Researcher: The target is peptidase M15 from Prevotella ruminicola, possibly just one domain of it, and the binder is a nanobody.

Target sequence: MWLEVLRKRYNERYGHAEPVVINSGYRSPQLNRKVGGEPTSNHLTGCAADIRVYGKEQLLRYATILLDYADETHQDFDELLMEKNRHNKPWLHFAVRPQGNRRKTDFMVV

Starting nanobody: EVKLVESGGGLVQPGGSLRLSCAASGSILSLQATGWYRQTPGKQRDLVADITIDDWRYYGDSVKGRFTISRDNTKNTVYLQMNSLKPEDTAVYYCYGDIGPPDEYWGQGTQVTVSS

The predicted pose of the binder on its target:
């Protein structure tokens, strides 16, 4: 639901016809260990997506759309994390749980 | 573990073409995306193009219409066809493989030089 809203609103607002590309979603325990994920990761329960972005501008546009949607619908997300690795490659980590959503928002080097 | 080996770099005149290859030692289908960055001395690596496992293709603005990325799953190889080359395309070209954040694999790089 959230990711389809993101795709539609981004494409409509900025005149694109692009997919939202998910680099990492549900991880099996085997895969989570293989990629060094935490045992309590939202990826283990299918609650998280690492959304591929091409540049900082797309990262911010995606984050803004998700924040606006949360406010408009009076919904909470668990995590909206603007992450990058040591090679300065960014992605948007977005998580929603069935309950206990924290609206955690941060900039992180992972 | 995936090893990536680039080939196909070299010296070419402006307006010429080169085809870069990136051969993977593991299954290329285990990667969420595969693609190319380039780097000139004193600058950060710039994304040139990549292709996702679902065949979505991205091109940097400076190469759109001139470069084409493709993947051959039977040869476990990603290609970058570079046409209408310009002196500003001169760089070391690095293949990369994305396994999901935060990690990725990188090749050692291949030099492309566009000069008269």
């Amino acid at each position: 639901m959230w990711l389809e809203v993101l795709r539609k609103r981004y494409n409509e607002r900025y005149g694109h016809a692009e997919p939202v590309v998910i680099n990492s979603g549900y991880r099996s325990p085997q895969l989570n260990r293989k990629v060094g994920g935490e045992p309590t990761s939202n990826h283990l329960t299918g609650c998280a997506a690492d959304i591929r972005v091409y540049g900082k501008e797309q990262l911010l546009r995606y984050a803004t759309i998700l924040l606006d949607y949360a406010d408009e619908t009076h919904q909470d997300f668990d995590e909206l994390l603007m992450e990058k690795n040591r090679h300065n490659k960014p992605w948007l980590h977005f998580a929603v749980r069935p309950q206990g959503n924290r609206r955690k928002t941060d900039f992180m080097v992972v | 573990e995936v090893k990536l080996v680039e080939s196909g770099g070299g010296l070419v005149q402006p307006g010429g073409s080169l085809r870069l290859s990136c051969a993977a030692s593991g299954s290329i289908l285990s990667l969420q995306a595969t693609g190319w960055y380039r780097q000139t001395p004193g600058k950060q690596r710039d994304l040139v193009a990549d292709i996702t496992i679902d065949d979505w293709r991205y091109y940097g603005d400076s190469v759109k219409g001139r470069f084409t990325i493709s993947r051959d799953n039977t040869k476990n190889t990603v290609y970058l066809q570079m046409n209408s080359l310009k002196p500003e395309d001169t760089a070391v070209y690095y293949c990369y493989g994305d396994i999901g954040p935060p990690d990725e694999y990188w090749g050692q790089g291949t030099q492309v030089t566009v000069s008269s």

Where is the site?

Modeller: It spans the target's loop residues from Glu18 to Arg27, a helix bearing Lys34 and Val35, and strands and loops carrying Arg52, Tyr54, Asn85, His87, Lys89, Trp91 and Val110. Numbering is sequential along each chain, without an antibody scheme. All structures and outcomes here are computed rather than measured, so real binding may differ.

Researcher: What do the nanobody mutations Y58W, Y96S and E104D do?

Modeller: They give a large predicted gain, making this design the current lead. In CDR3, Asp104 keeps the hydrogen bond to target Asn85 and adds His87, which binder Trp106 now bonds too. Ser96 gives up tyrosine's bond to target Arg52, while Trp58 in CDR2 still rests on target Tyr54. No mutation can be credited alone.

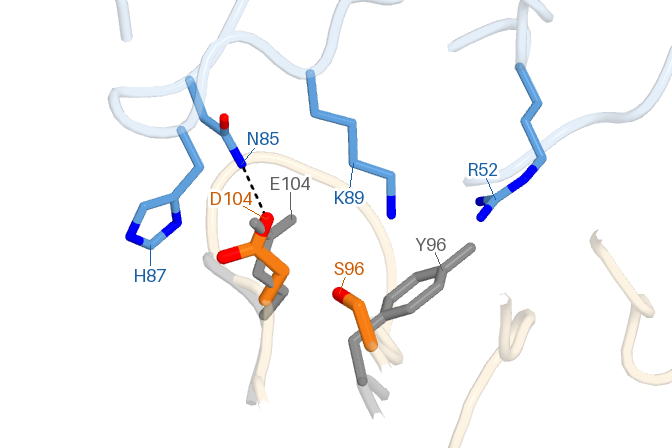
E104D and Y96S near target Arg52, Asn85 and His87, with old side chains gray, new ones orange and target residues blue. Throughout, dashed lines are the polar contacts of just the one model drawn; the discussion ignores those that don't recur across predictions.

Researcher: What about D50G, W58Y and P102L?

Modeller: The design is far inferior by the score. It has no reliable placement, so contacts cannot explain why. The lead's Asp50 pairs with target Arg52 and its Pro102 lies against target Trp91 and Val110; losing either could matter.

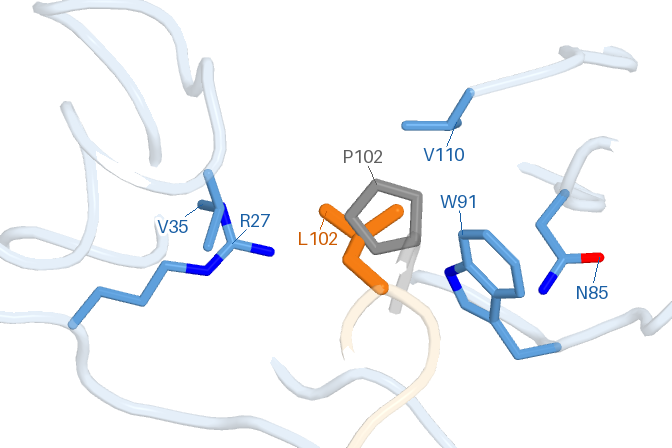
P102L beside target Asn85, Trp91 and Val110.

Researcher: And P101R with P102R, in CDR3?

Modeller: That is a poorer predicted binder. Arg101 loses proline's packing against the target's Asn23, Asp50 and Trp91, and Arg102 retains only target Val110. Compact, rigid prolines probably fit this surface better than long, charged chains.

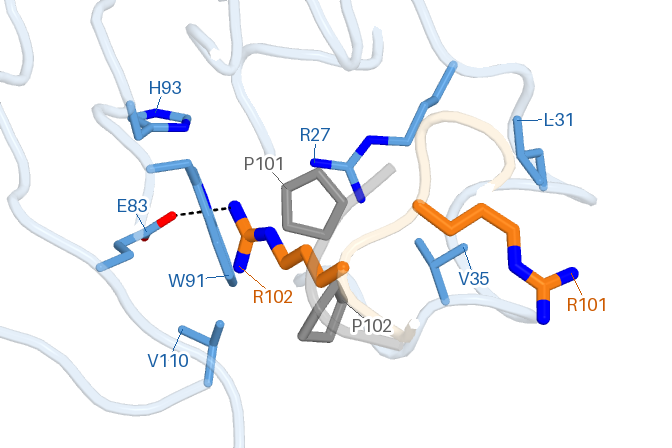
P101R and P102R near target Val35, Trp91 and Val110.

Researcher: How do Q32N, A33V and W58H fare?

Modeller: They are predicted to diminish binding. In CDR1, Asn32 bonds to the backbone of target Ile22 and Val33 meets target Arg52, while His58 stays on target Tyr54. However, binder Asp98 loses target Lys89 and binder Asp104 loses its hydrogen bonds, perhaps outweighing the additions.

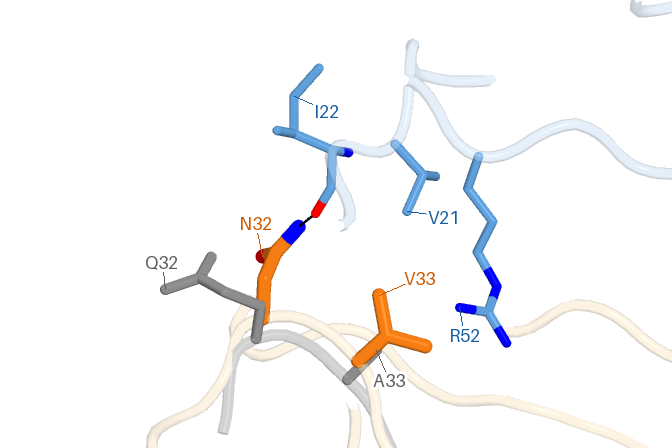
Q32N and A33V near target Ile22 and Arg52, with the old binder laid onto the new pose.

Researcher: What follows from P101M and D104H?

Modeller: A predicted loss. Met101 finds target Val35, Trp91 and Val110, but His104 has no stable partner. The nanobody shifts, and its Pro102 and Asp98 let go of target Asn85 and Lys89, respectively.

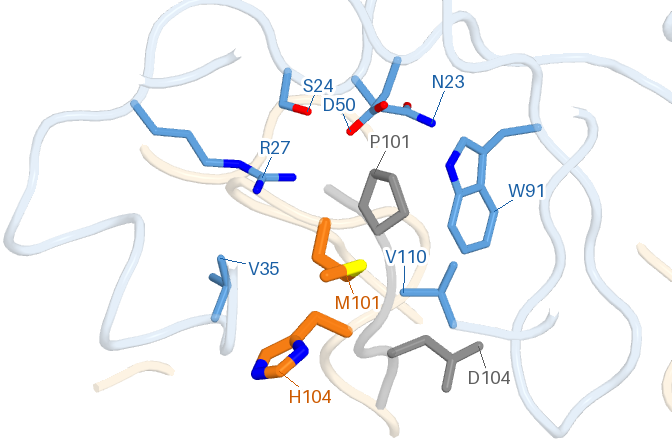
P101M and D104H, with target Val35, Trp91 and Val110.

Researcher: Suppose we combine W58H, D98E and G100S?

Modeller: The design is expected to be a much weaker binder. Glu98 preserves the salt bridges to target Arg52 and Lys89, His58 adds a bond to target Glu18, and Ser100 only grazes the surface. Binder Asp50 and Asp104 lose their bonds to target Tyr54 and His87, respectively, though the contacts hardly explain so large a drop.

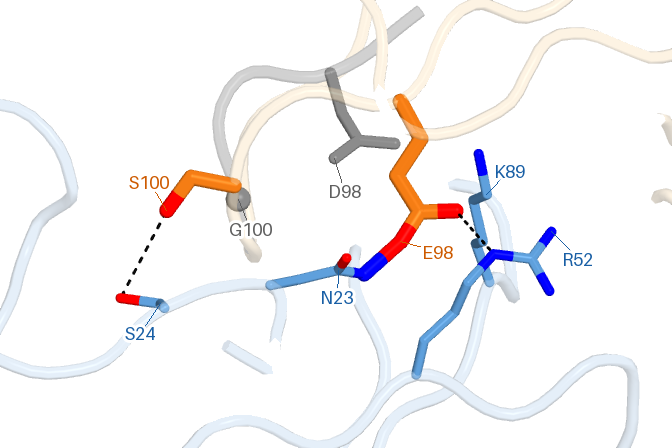
D98E and G100S near target Asn23, Ser24, Arg52 and Lys89.

Researcher: What about D50N and D98N?

Modeller: A large predicted loss, with no dependable pose. Asparagine keeps aspartate's size but removes its charge, suggesting that the target's Arg52 and Lys89 need acidic partners.

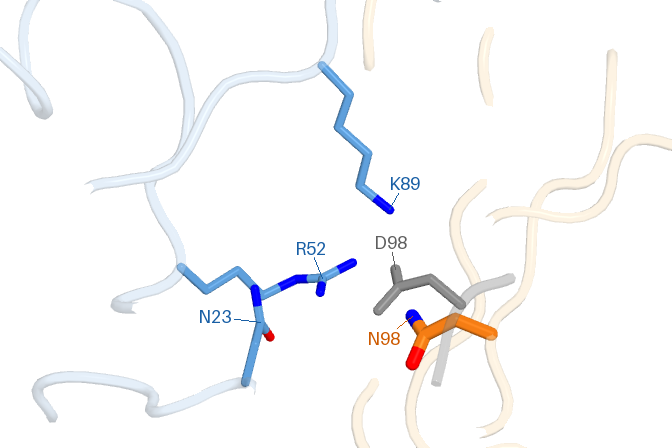
D98N near target Arg52 and Lys89, with the variant laid onto the earlier design's pose.

Researcher: And D50E with D98T?

Modeller: This is a far poorer predicted binder. Glu50 still engages target Arg52 and Tyr54, whereas Thr98 forfeits the salt bridges to target Arg52 and Lys89. The missing charge is the likelier cause, although glutamate's extra length may contribute.

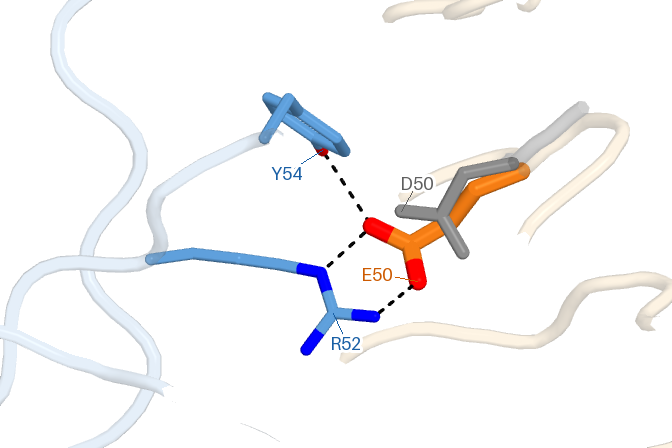
D50E beside target Arg52 and Tyr54.

Researcher: How do W56Q and G100D compare?

Modeller: They come out about level by the score, so the current lead stays. Trp56 in CDR2 covers target Glu18, Pro19 and Val21; glutamine keeps only Pro19. Asp100 adds a hydrogen bond to target Ser24, possibly offsetting that.

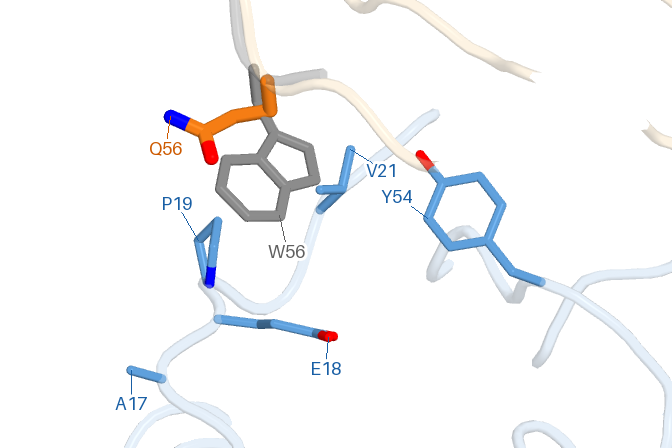
W56Q near target Glu18, Pro19 and Val21.

Researcher: What do D98F and P102L do?

Modeller: They are predicted to diminish binding. Phe98 trades salt bridges for packing on target Asn23, and Leu102 leaves target Asn85, Trp91 and Val110 for Val35 as the pose moves. Hydrophobic bulk seems a poor substitute for the original fit.

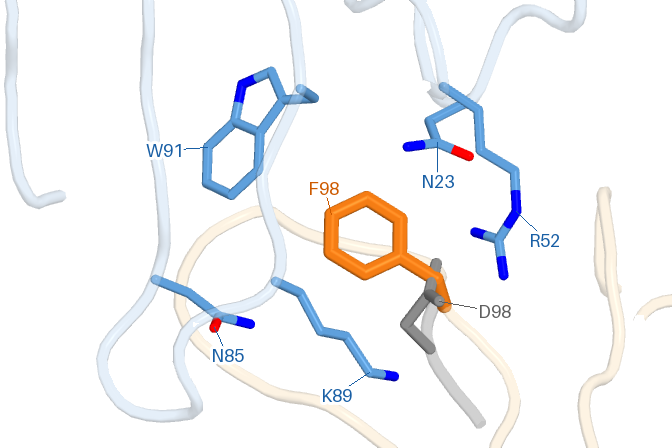
D98F among target Asn23, Arg52 and Lys89.

Researcher: And Q32S, W56V and W58I?

Modeller: The design is inferior by the score. Ser32, like glutamine, scarcely reaches the target. Ile58 touches target Pro19 and Tyr54, but Val56 only skims Pro19 and Val21 there. Smaller side chains probably cover this patch less well, and binder Trp106 also loses target His87.

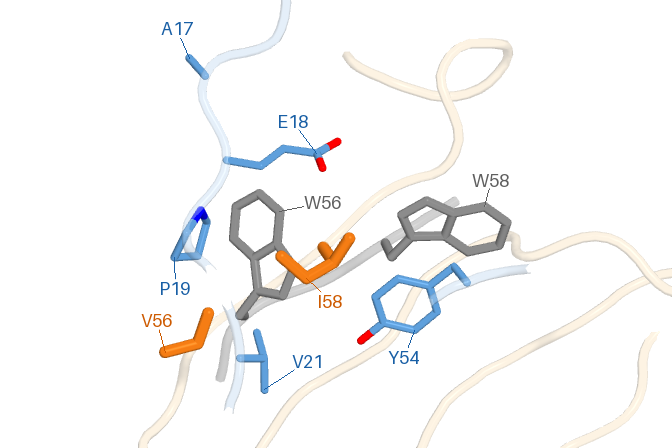
W56V and W58I near target Pro19, Val21 and Tyr54.

Researcher: What about W56Y with D98A?

Modeller: Expect a weaker binder. Tyr56 still lies against target Glu18 and Pro19, but Ala98 cannot pair with target Arg52 or Lys89, and the bonds to target His87 disappear. That again suggests a need for the acid.

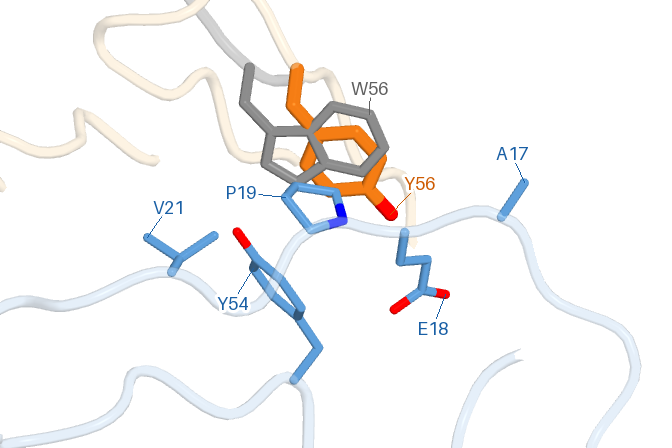
W56Y near target Glu18, Pro19 and Tyr54.

Researcher: How about P102V and D104N?

Modeller: The predicted loss is large. Val102 only brushes target Asn85, Trp91 and Val110, which proline holds closely, and Asn104 keeps target Asn85 but drops His87. Even similarly sized replacements appear to loosen CDR3.

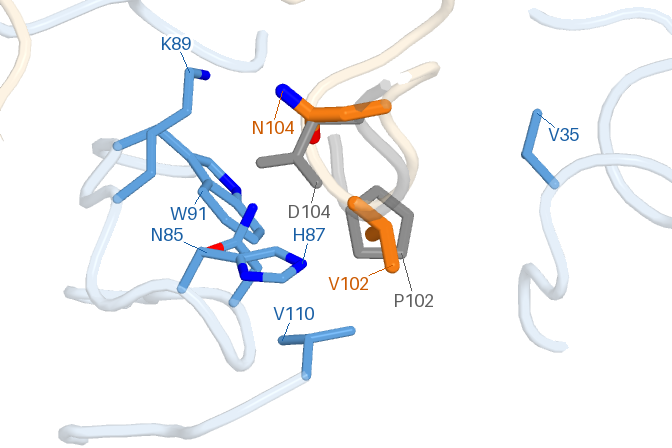
P102V and D104N near target Asn85, His87, Trp91 and Val110.

Researcher: What comes of A33I and G100S?

Modeller: They are predicted to boost binding, and this design becomes the current lead. Where alanine hardly reaches target Arg52, Ile33 nestles against it and the nearby Val21 and Asn23. Ser100 hydrogen-bonds to target Ser24 and Arg27, and the backbone of binder Pro101 bonds to Arg27 too. Ser100 lacks those bonds alongside W58H and D98E, so its role probably depends on context.

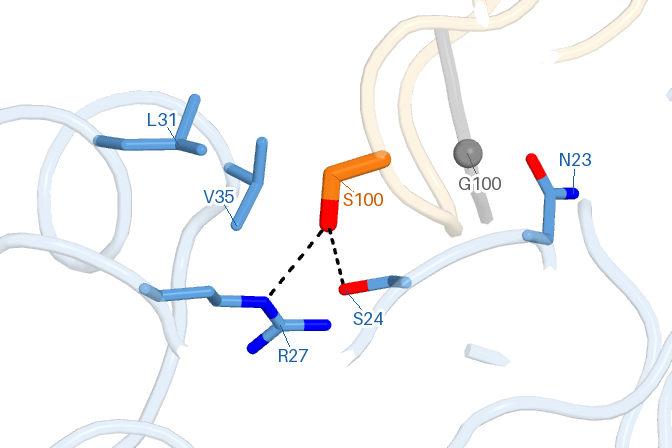
G100S beside target Asn23, Ser24 and Arg27.

Researcher: From there, what about Q32D, S100G and P101R?

Modeller: That design is far inferior by the score. Asp32 makes little contact, and Gly100 still bonds to target Ser24 and Arg27 through its backbone. Arg101, however, leaves target Trp91 and brings positive charge close to Arg27, a likely repulsion. Binder Asp103 also loses its salt bridge to target Lys34.

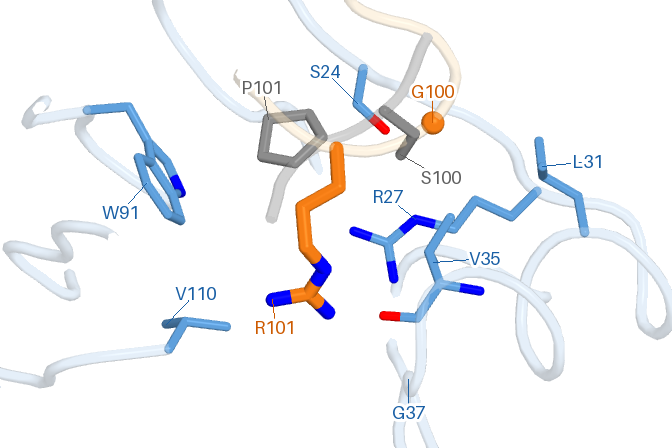
P101R and S100G near target Ser24, Arg27 and Val35.

Researcher: And S100G, P101R and P102R?

Modeller: It is expected to be a much weaker binder. Gly100 loses serine's hydrogen bonds, while Arg102 keeps target Asn85 but leaves Trp91. Arg101 gains a salt bridge to target Glu83, which apparently cannot make up for the losses and its closeness to target Arg27.

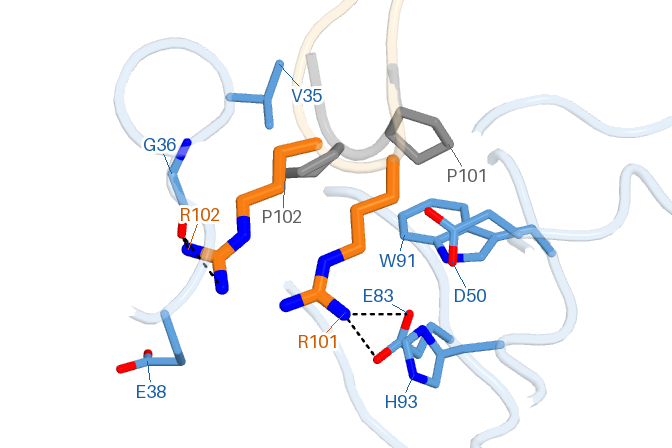
P101R and P102R near target Val35, Glu83 and Trp91.

Researcher: How do Q32N, I33V and W58H fare on this lead?

Modeller: They give a poorer predicted binder. Asn32 again bonds to target Ile22 and His58 stays on Tyr54, but Val33 keeps only target Arg52, losing Val21 and Asn23. Isoleucine's extra reach probably helps, although histidine's smaller ring may also cost something.

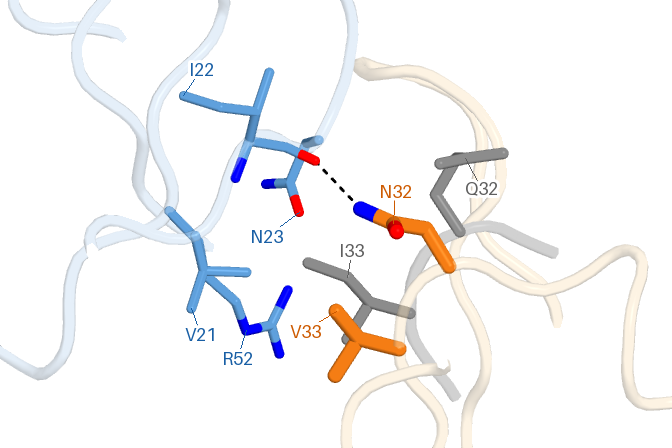
I33V and Q32N near target Val21, Ile22, Asn23 and Arg52.

Researcher: What about S100G with P102R?

Modeller: A predicted loss. Gly100 drops the bonds to target Ser24 and Arg27, and Arg102 keeps target Trp91 and Val110 but loses Val35 and Asn85. The decline is milder than with P101R included, which indicates that Arg101 does harm of its own.

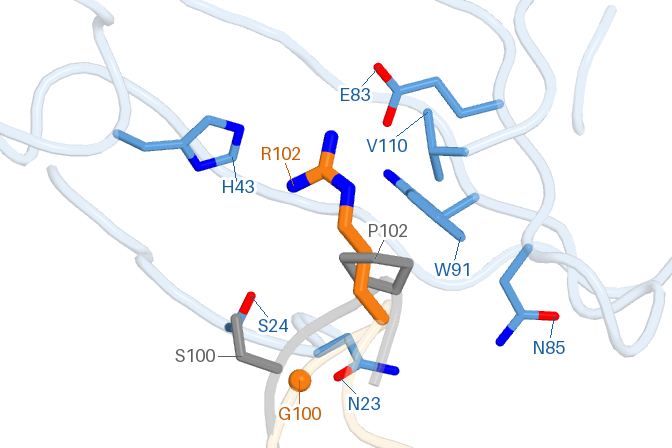
P102R and S100G near target Ser24, Asn85, Trp91 and Val110.

Researcher: And Q32D with P101R?

Modeller: They are predicted to diminish binding sharply. Asp32 now meets target Asn23, but Arg101 loses proline's packing and again sits near target Arg27. Retaining binder Ser100 does not rescue it.

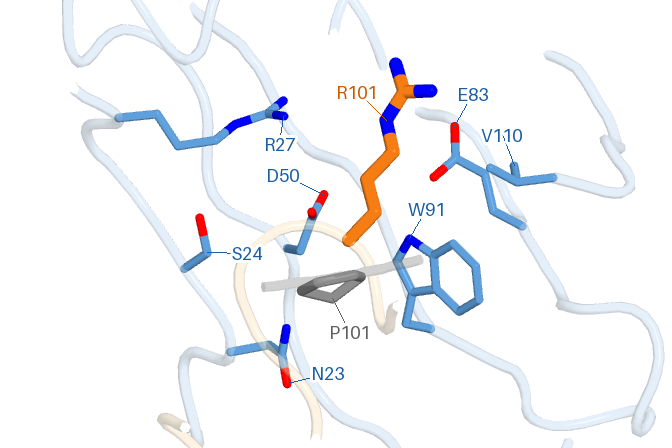
P101R near target Asn23, Arg27 and Trp91.

Researcher: Which design is best overall?

Modeller: The one carrying A33I, Y58W, Y96S, G100S and E104D. It is far superior to the start by the score, with moderate confidence in its predicted interface.

Final nanobody: EVKLVESGGGLVQPGGSLRLSCAASGSILSLQITGWYRQTPGKQRDLVADITIDDWRWYGDSVKGRFTISRDNTKNTVYLQMNSLKPEDTAVYYCSGDISPPDDYWGQGTQVTVSS

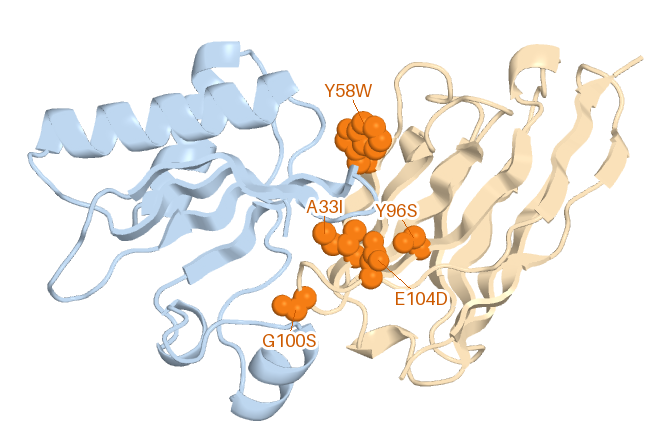
The whole final complex, with the target pale blue, the binder pale orange and side chains that differ from the start as orange spheres.

Researcher: So what does this target want from a binder?

Modeller: The predictions favor acids facing its basic residues: binder Asp50 against target Arg52, Asp98 between target Arg52 and Lys89, and Asp104 beside target Asn85, His87 and Lys89. They also favor binder Pro101 and Pro102 against target Trp91, isoleucine at binder position 33 reaching target Val21, and a small hydrogen-bonding residue at position 100 facing target Ser24 and Arg27. Binder Trp58 suits target Tyr54, and the nearby Trp56 covers target Pro19 and Val21, though it seems more replaceable.

Because the mutations come in groups, these individual preferences are inferences. The predictions argue against neutralizing or lengthening those aspartates, replacing either proline, and especially placing a positive charge at binder position 101, next to the target's Arg27.